# An antibody against an arginine-rich face of Group-specific protein

An arginine projects from a helix of Group-specific protein, the target, with a proline and a valine forming a small nonpolar patch beside it. Glutamates and more basic residues surround them, running onto an adjoining strand. The binder is an antibody Fv.

Target sequence: MIPAQVQVSIDEKAVQKFIEGELEKQINQQLLLVDINKLSELTCMSVRYLEEEILRDPRIRVHERKKNRKRWWLAQPTFKAIEEIVSEW

Starting antibody: VH: QVKLVQSGAEVKKPGASVKVSCKASGYTSTHYVIAWVRQAPGQGLEWIGEILLSTGVTNYAQKFQGRATMTADTSTSTVYMELSSLRSEDTAVYYCARPYHRKHPGYVWGQGTTVTVSS VL: DIQMTQSPSSLSASVGDRVTITCQASQDILKFLNWYQQKPGKAPKLLIYYASNLESGVPSRFSGSGSGTDYTFTISSLQPEDIATYYCQQDYSSGATFGGGTKVEIK

The predicted pose of the binder on its target:
Amino acid sequence: MIPAQVQVSIDEKAVQKFIEGELEKQINQQLLLVDINKLSELTCMSVRYLEEEILRDPRIRVHERKKNRKRWWLAQPTFKAIEEIVSEW
Amino acid sequence: QVKLVQSGAEVKKPGASVKVSCKASGYTSTHYVIAWVRQAPGQGLEWIGEILLSTGVTNYAQKFQGRATMTADTSTSTVYMELSSLRSEDTAVYYCARPYHRKHPGYVWGQGTTVTVSS
Amino acid sequence: DIQMTQSPSSLSASVGDRVTITCQASQDILKFLNWYQQKPGKAPKLLIYYASNLESGVPSRFSGSGSGTDYTFTISSLQPEDIATYYCQQDYSSGATFGGGTKVEIK
Repeated sequence: MIPAQVQVSIDEKAVQKFIEGELEKQINQQLLLVDINKLSELTCMSVRYLEEEILRDPRIRVHERKKNRKRWWLAQPTFKAIEEIVSEW
Repeated sequence: QVKLVQSGAEVKKPGASVKVSCKASGYTSTHYVIAWVRQAPGQGLEWIGEILLSTGVTNYAQKFQGRATMTADTSTSTVYMELSSLRSEDTAVYYCARPYHRKHPGYVWGQGTTVTVSS
Repeated sequence: DIQMTQSPSSLSASVGDRVTITCQASQDILKFLNWYQQKPGKAPKLLIYYASNLESGVPSRFSGSGSGTDYTFTISSLQPEDIATYYCQQDYSSGATFGGGTKVEIK
């Protein structure tokens, strides 16, 4: 019986994509603030739907902060509140 | 159907604190915000802050940050607003209100609480 | 903060007159604007929400219009019971901002 040689090669592109994916997860979980465009991206909801149906809910509105005519929301409690709202659908 | 009933008038000296209560009735959940707005004699309406009843999370106007403290007691559906280091310019009627709700847009107001700060 | 510039600060008109009050926001508020009536010693009362919708029980002589930054409140035929101060309020973002008010009197 001849011993088999095992050759391990590292796919550099696959490792790079894995690292990029893990970094993106860490960045998203550490978000402090979001604006409406980021919320639209993360929820797959239009800006208009967010404005009229989601962002007016008191559970989200209390987390709004304003600077220089731009609105921001505290990211983590807003994500939690959106989950609660959607769970009531 | 929602009704907000506030505590009675207060007279305070400069440097003191005042605590005003607002009891809500007719609500079916605690997923609402109570806002506080004041009106000095002959003046307009000034937003102080708000509290989400279900979580106790607050949001204050910058002018009142550090002086105003809001708390909630969900078992009695009562919100409290405390204003410290009172000055004569804090003399006003203090309103609690339920702001926007999908079924009831605009503010639903309490009857107001007069706070007089006199030297 | 969103500033609300309301004009005029006061007006005097006769019974039956058409009264117009304007409110300008410092940015687009997407029609999230309310109008309130306040009589002396009373809390404000909601008349109009979302720029043009009449609150239940409010007489049809009251109306509102506008979009973007410019909004108008109209009393089509002023009545004696309409003596009050009127306020606009943006309901677009948290931390409600009120206009300075318009005191309406009868000549």

Structures and outcomes alike come from computation, not from experiment. Numbering is sequential along each chain and follows no antibody scheme.

The arginine is target Arg61, initially paired with light-chain Asp91. The heavy chain covers target Pro58 and Val62, while CDR-L3 meets the strand at target Glu64 and Lys66.

## The helix and the adjoining strand

With heavy-chain E50Y, predicted engagement of the target wanes sharply. Both side chains at this CDR-H2 position only graze target Arg61 and Val62, and the heavy-chain Thr58 backbone even gains a hydrogen bond to target Arg65. The contacts do not explain the drop, though removing a negative charge near an arginine may contribute.

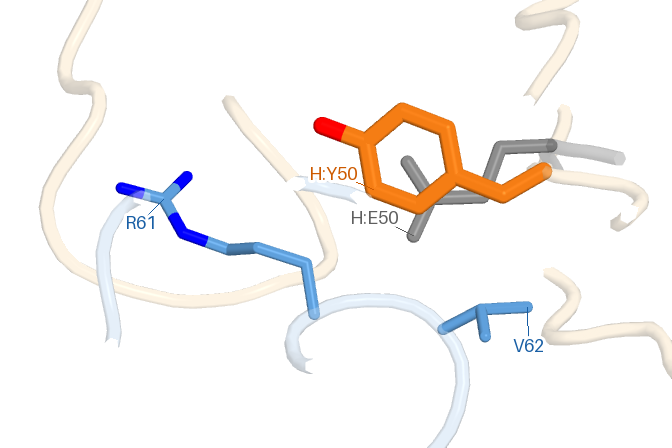
Heavy-chain E50Y, with the old side chain in gray, the new one in orange, and target Arg61 and Val62 in blue. In every panel, a dashed line is a polar contact in that particular model; only those that persist from model to model count as bonds in the text.

The light-chain G95L mutant is classed as reducing predicted affinity. Leucine, like glycine, only brushes target Lys66, but that lysine loses its salt bridge to light-chain Asp1 and its hydrogen bond to the light-chain Ser94 backbone. The replacement may disturb how CDR-L3 sits.

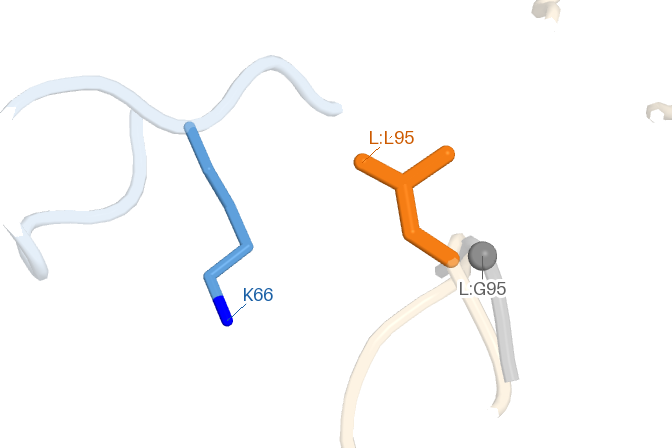
Light-chain G95L beside target Lys66.

As for heavy-chain V33I+L52I, modelled binding suffers. Heavy-chain Ile33 in CDR-H1 keeps target Pro58 and reaches Val62, but heavy-chain Ile52 in CDR-H2 gives up target Pro58 and Arg59, retaining only Val62. Poorer coverage of the helix is a plausible cause, although the replacements cannot be separated.

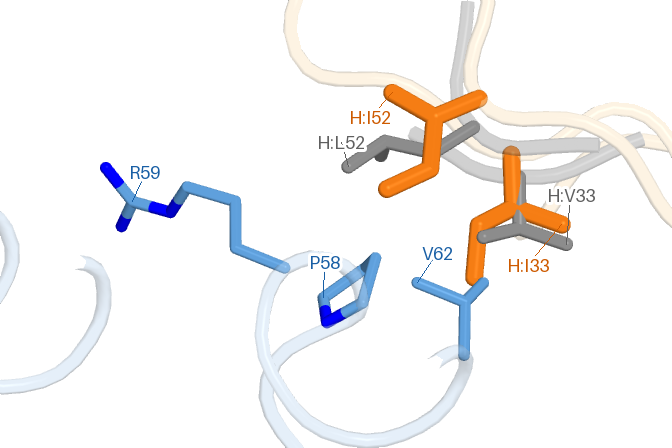
Heavy-chain V33I+L52I with target Pro58, Arg59 and Val62.

For light-chain S94W, the computed verdict is beneficial. Tryptophan keeps the serine's contact with target Glu64 and its backbone hydrogen bond to target Lys66, while the indole now donates a hydrogen bond to the Glu64 backbone. A broad ring with a polar edge seems to suit this strand. Heavy-chain Asn59 also gains hydrogen bonds to target Val62 and Arg65, although some contacts elsewhere lapse. This becomes the running best.

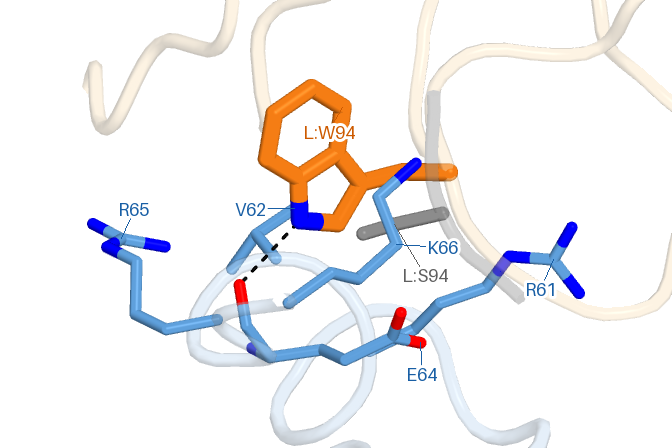
Light-chain S94W among target Arg61, Val62, Glu64, Arg65 and Lys66.

## Around target Pro58 and Arg61

Computationally, heavy-chain E50L+R102E binds far less favorably than the running best. Heavy-chain Leu50 settles against target Val62, while position 102 in CDR-H3 loses its glancing contact with target Glu53 and Arg56. Target Arg61 loses its salt bridge to light-chain Asp91. Leaving that arginine short of nearby acids may be costly, but either replacement could be responsible.

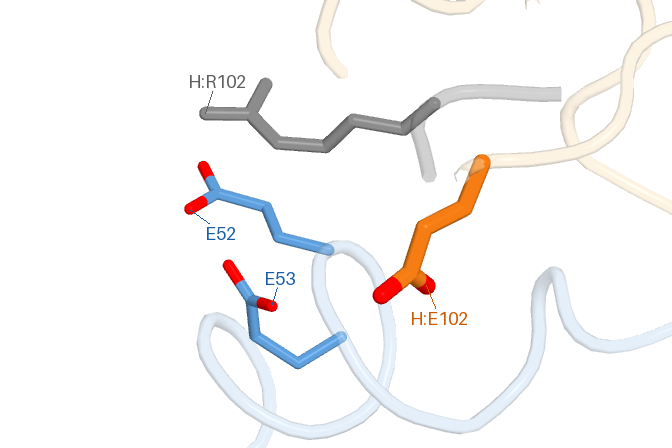
Heavy-chain R102E with target Glu52 and Glu53.

Predicted engagement weakens with light-chain G95S. Neither residue holds a steady target contact, yet heavy-chain Asn59 lets go of target Arg65, and light-chain Leu30 of target Glu51. The effect is presumably indirect.

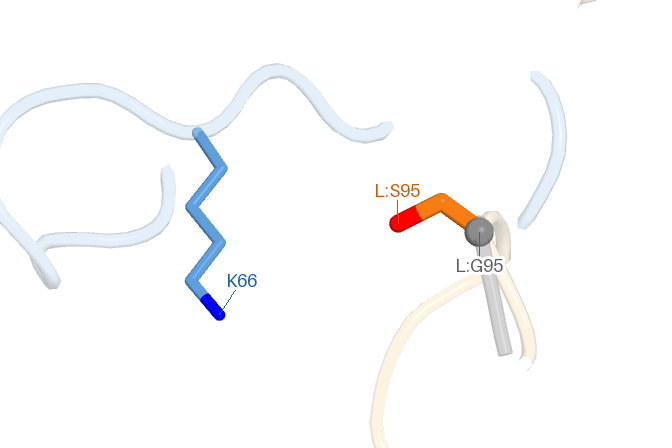
Light-chain G95S near target Lys66.

Heavy-chain Y32N is classed as neutral for predicted affinity and is not kept. Either residue at this CDR-H1 position merely skims target Pro58, and the contacts lost elsewhere bring no evident cost. They include those lost with light-chain G95S, so these alone hardly explain that mutant's decline.

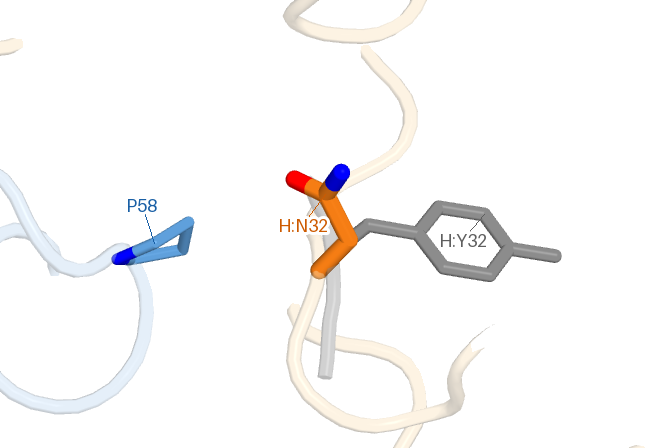
Heavy-chain Y32N beside target Pro58.

With heavy-chain V33L + light-chain A96D, modelled binding improves. Valine reached only target Pro58, whereas leucine also lies against Arg61 and Val62. In CDR-L3, aspartate forms a salt bridge to target Arg61 where alanine had no lasting contact. The arginine changes partners, releasing light-chain Asp91 and Ser93 and also pairing with heavy-chain Glu50. Fuller packing and charge pairing may both help, and the replacements enter the running best together.

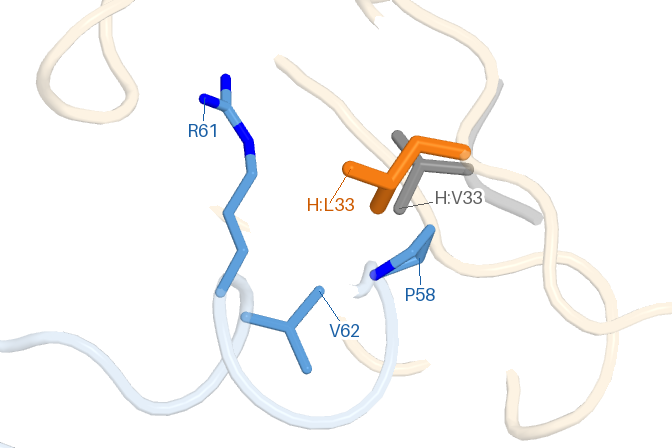
Heavy-chain V33L with target Pro58, Arg61 and Val62.

The computed verdict on heavy-chain Y32I is inconsequential, so tyrosine stays. Its faint contact with target Pro58 disappears, and heavy-chain Leu33 slips off target Val62. Again, the ring appears to contribute little.

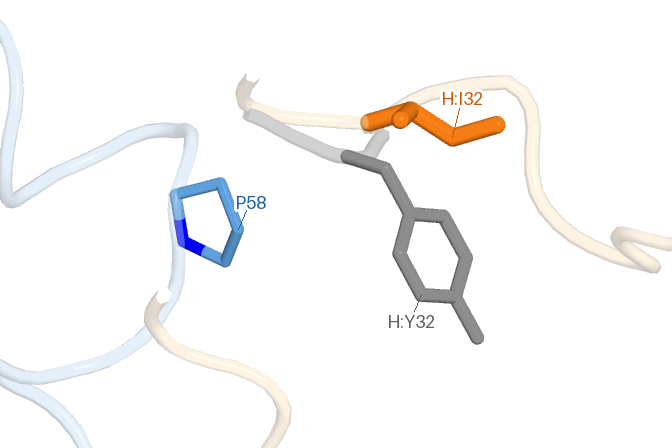
Heavy-chain Y32I near target Pro58.

In the calculation, light-chain D96Q binds less favorably than the running best. Neutral glutamine only grazes target Arg61, and the salt bridge from heavy-chain Glu50 goes too. Light-chain Asp91 recovers the arginine, apparently without compensating. This single replacement suggests that the charge of light-chain Asp96 matters in its own right.

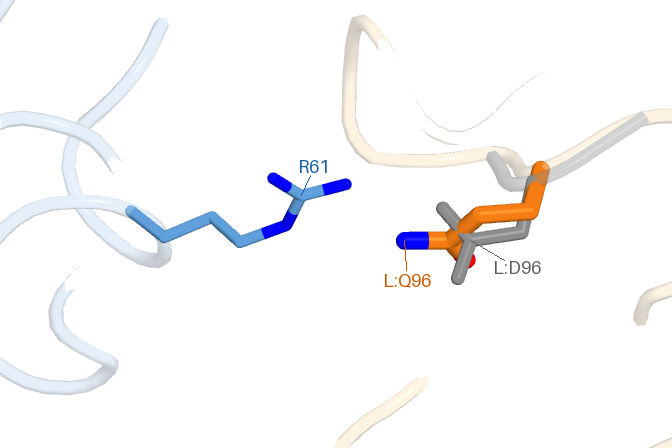
Light-chain D96Q beside target Arg61.

## CDR-L3 along the strand

Predicted engagement falls with light-chain W94Q. Glutamine makes backbone hydrogen bonds to target Glu64 and Lys66 and still rests against Glu64. It lacks the tryptophan's packing against target Arg61 and Lys66, and the indole's hydrogen bond, which suggests that the ring itself is useful.

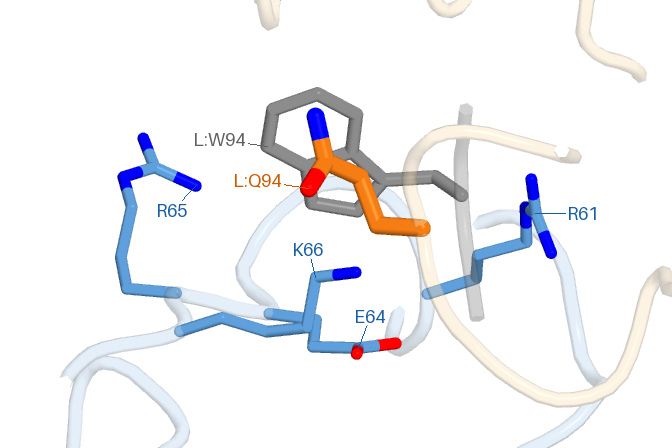
Light-chain W94Q with target Arg61, Glu64, Arg65 and Lys66.

Light-chain G95P is classed as enhancing predicted affinity and joins the running best. Proline, like glycine, scarcely meets the target. Its neighbor, light-chain Trp94, gains further hydrogen bonding to target Glu64 while giving up packing against target Lys66. Proline restricts the backbone as leucine and serine cannot, so it may hold the loop in a favorable shape, although those two were tried in earlier backgrounds.

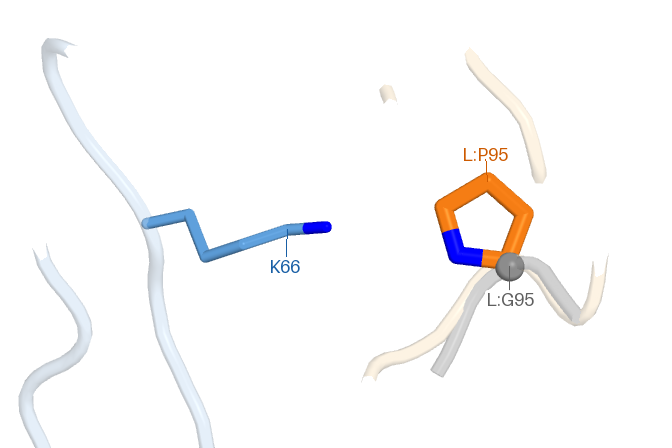
Light-chain G95P near target Lys66.

## The rim of the site

As for heavy-chain H101Q, modelled binding is essentially unaffected, and histidine stays. Glutamine in CDR-H3 leans on target Pro58 where histidine had no steady contact, but a polar side chain against a proline seems to add little.

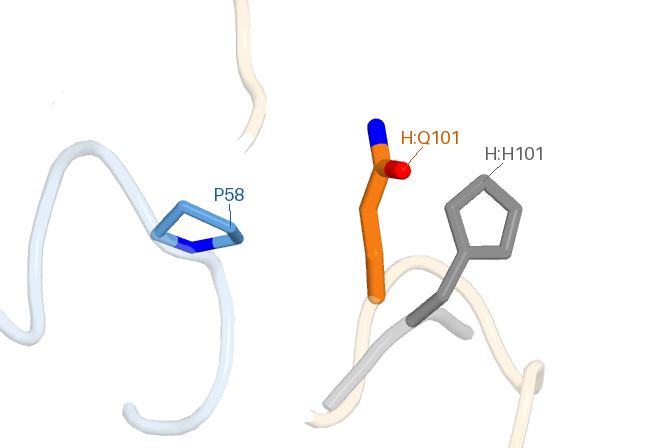
Heavy-chain H101Q with target Pro58.

For light-chain L30R, the computed verdict is no real change, and leucine is retained. Arginine in CDR-L1 preserves the packing against target Glu51 and adds a salt bridge to it. The cost of stripping water from both charges may cancel the gain.

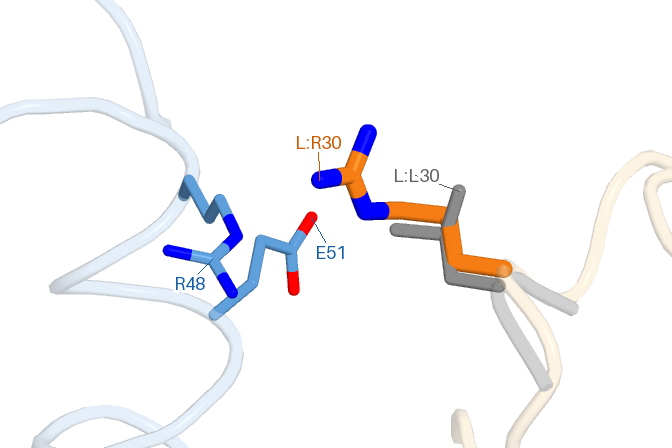
Light-chain L30R with target Arg48 and Glu51.

Computationally, light-chain F32Y binds comparably to the running best and is not carried forward. The CDR-L1 ring stays against target Arg56 and trades packing with target Glu52 for a hydrogen bond to the Glu51 backbone. Light-chain Tyr92 loses its hold on that same Glu51, so gains and losses may balance.

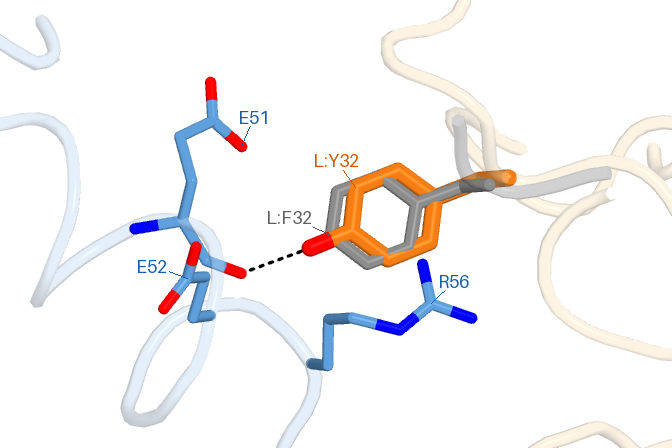
Light-chain F32Y among target Glu51, Glu52 and Arg56.

## CDR-L3 between helix and strand

With light-chain S93G+D96L, predicted engagement wanes sharply. Glycine lacks the hydroxyl with which serine bonded to target Glu64 and Lys66. Leucine lies against target Arg61 but cannot replace the aspartate's salt bridge. Both replacements remove polar partners from charged residues, and their shares of the loss are unresolved.

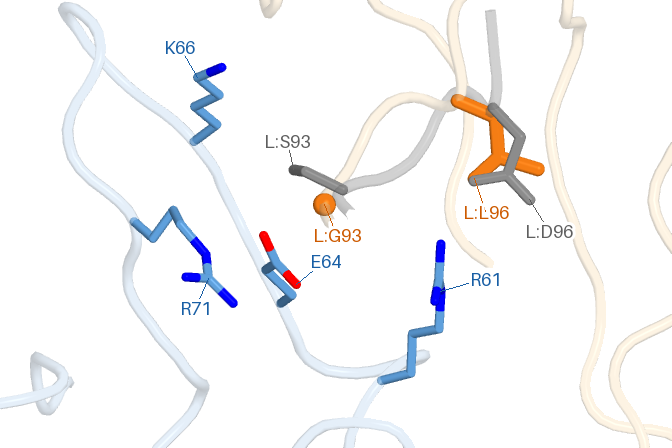
Light-chain S93G+D96L with target Arg61, Glu64, Lys66 and Arg71.

## The whole interface

The overall best design carries heavy-chain V33L and light-chain S94W+G95P+A96D. It is predicted to bind far better than the starting antibody, and its interface is modelled with confidence.

Final antibody: VH: QVKLVQSGAEVKKPGASVKVSCKASGYTSTHYLIAWVRQAPGQGLEWIGEILLSTGVTNYAQKFQGRATMTADTSTSTVYMELSSLRSEDTAVYYCARPYHRKHPGYVWGQGTTVTVSS VL: DIQMTQSPSSLSASVGDRVTITCQASQDILKFLNWYQQKPGKAPKLLIYYASNLESGVPSRFSGSGSGTDYTFTISSLQPEDIATYYCQQDYSWPDTFGGGTKVEIK

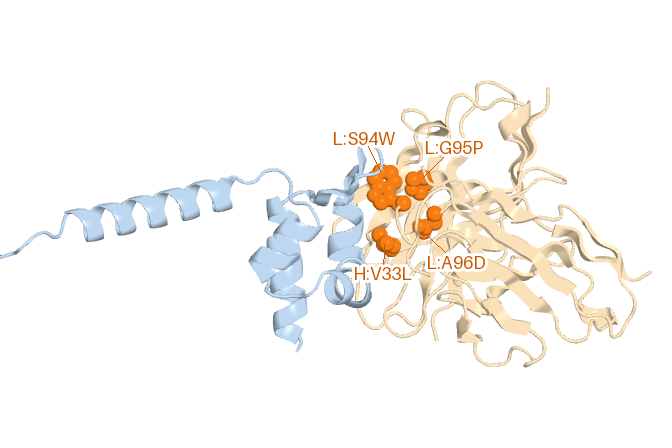
The final complex, with the target in pale blue, the antibody in pale orange, and side chains that differ from the start as orange spheres.

The predictions favor acids around target Arg61, supplied by light-chain Asp96 and heavy-chain Glu50, with light-chain Asp91 pairing with target Arg56. Over target Pro58 and Val62 they favor aliphatic side chains, here heavy-chain Leu33, Leu52 and Val57. Along target Glu64 and Lys66, they favor a hydrogen-bonding serine at light-chain 93, a broad tryptophan at 94 and a constraining proline at 95.

Extra contacts at the rim bring no predicted gain. The changes to avoid are neutral replacements for the acids that pair with target Arg61, leucine or serine at light-chain 95, and trimming the CDR-L3 side chains that meet the strand.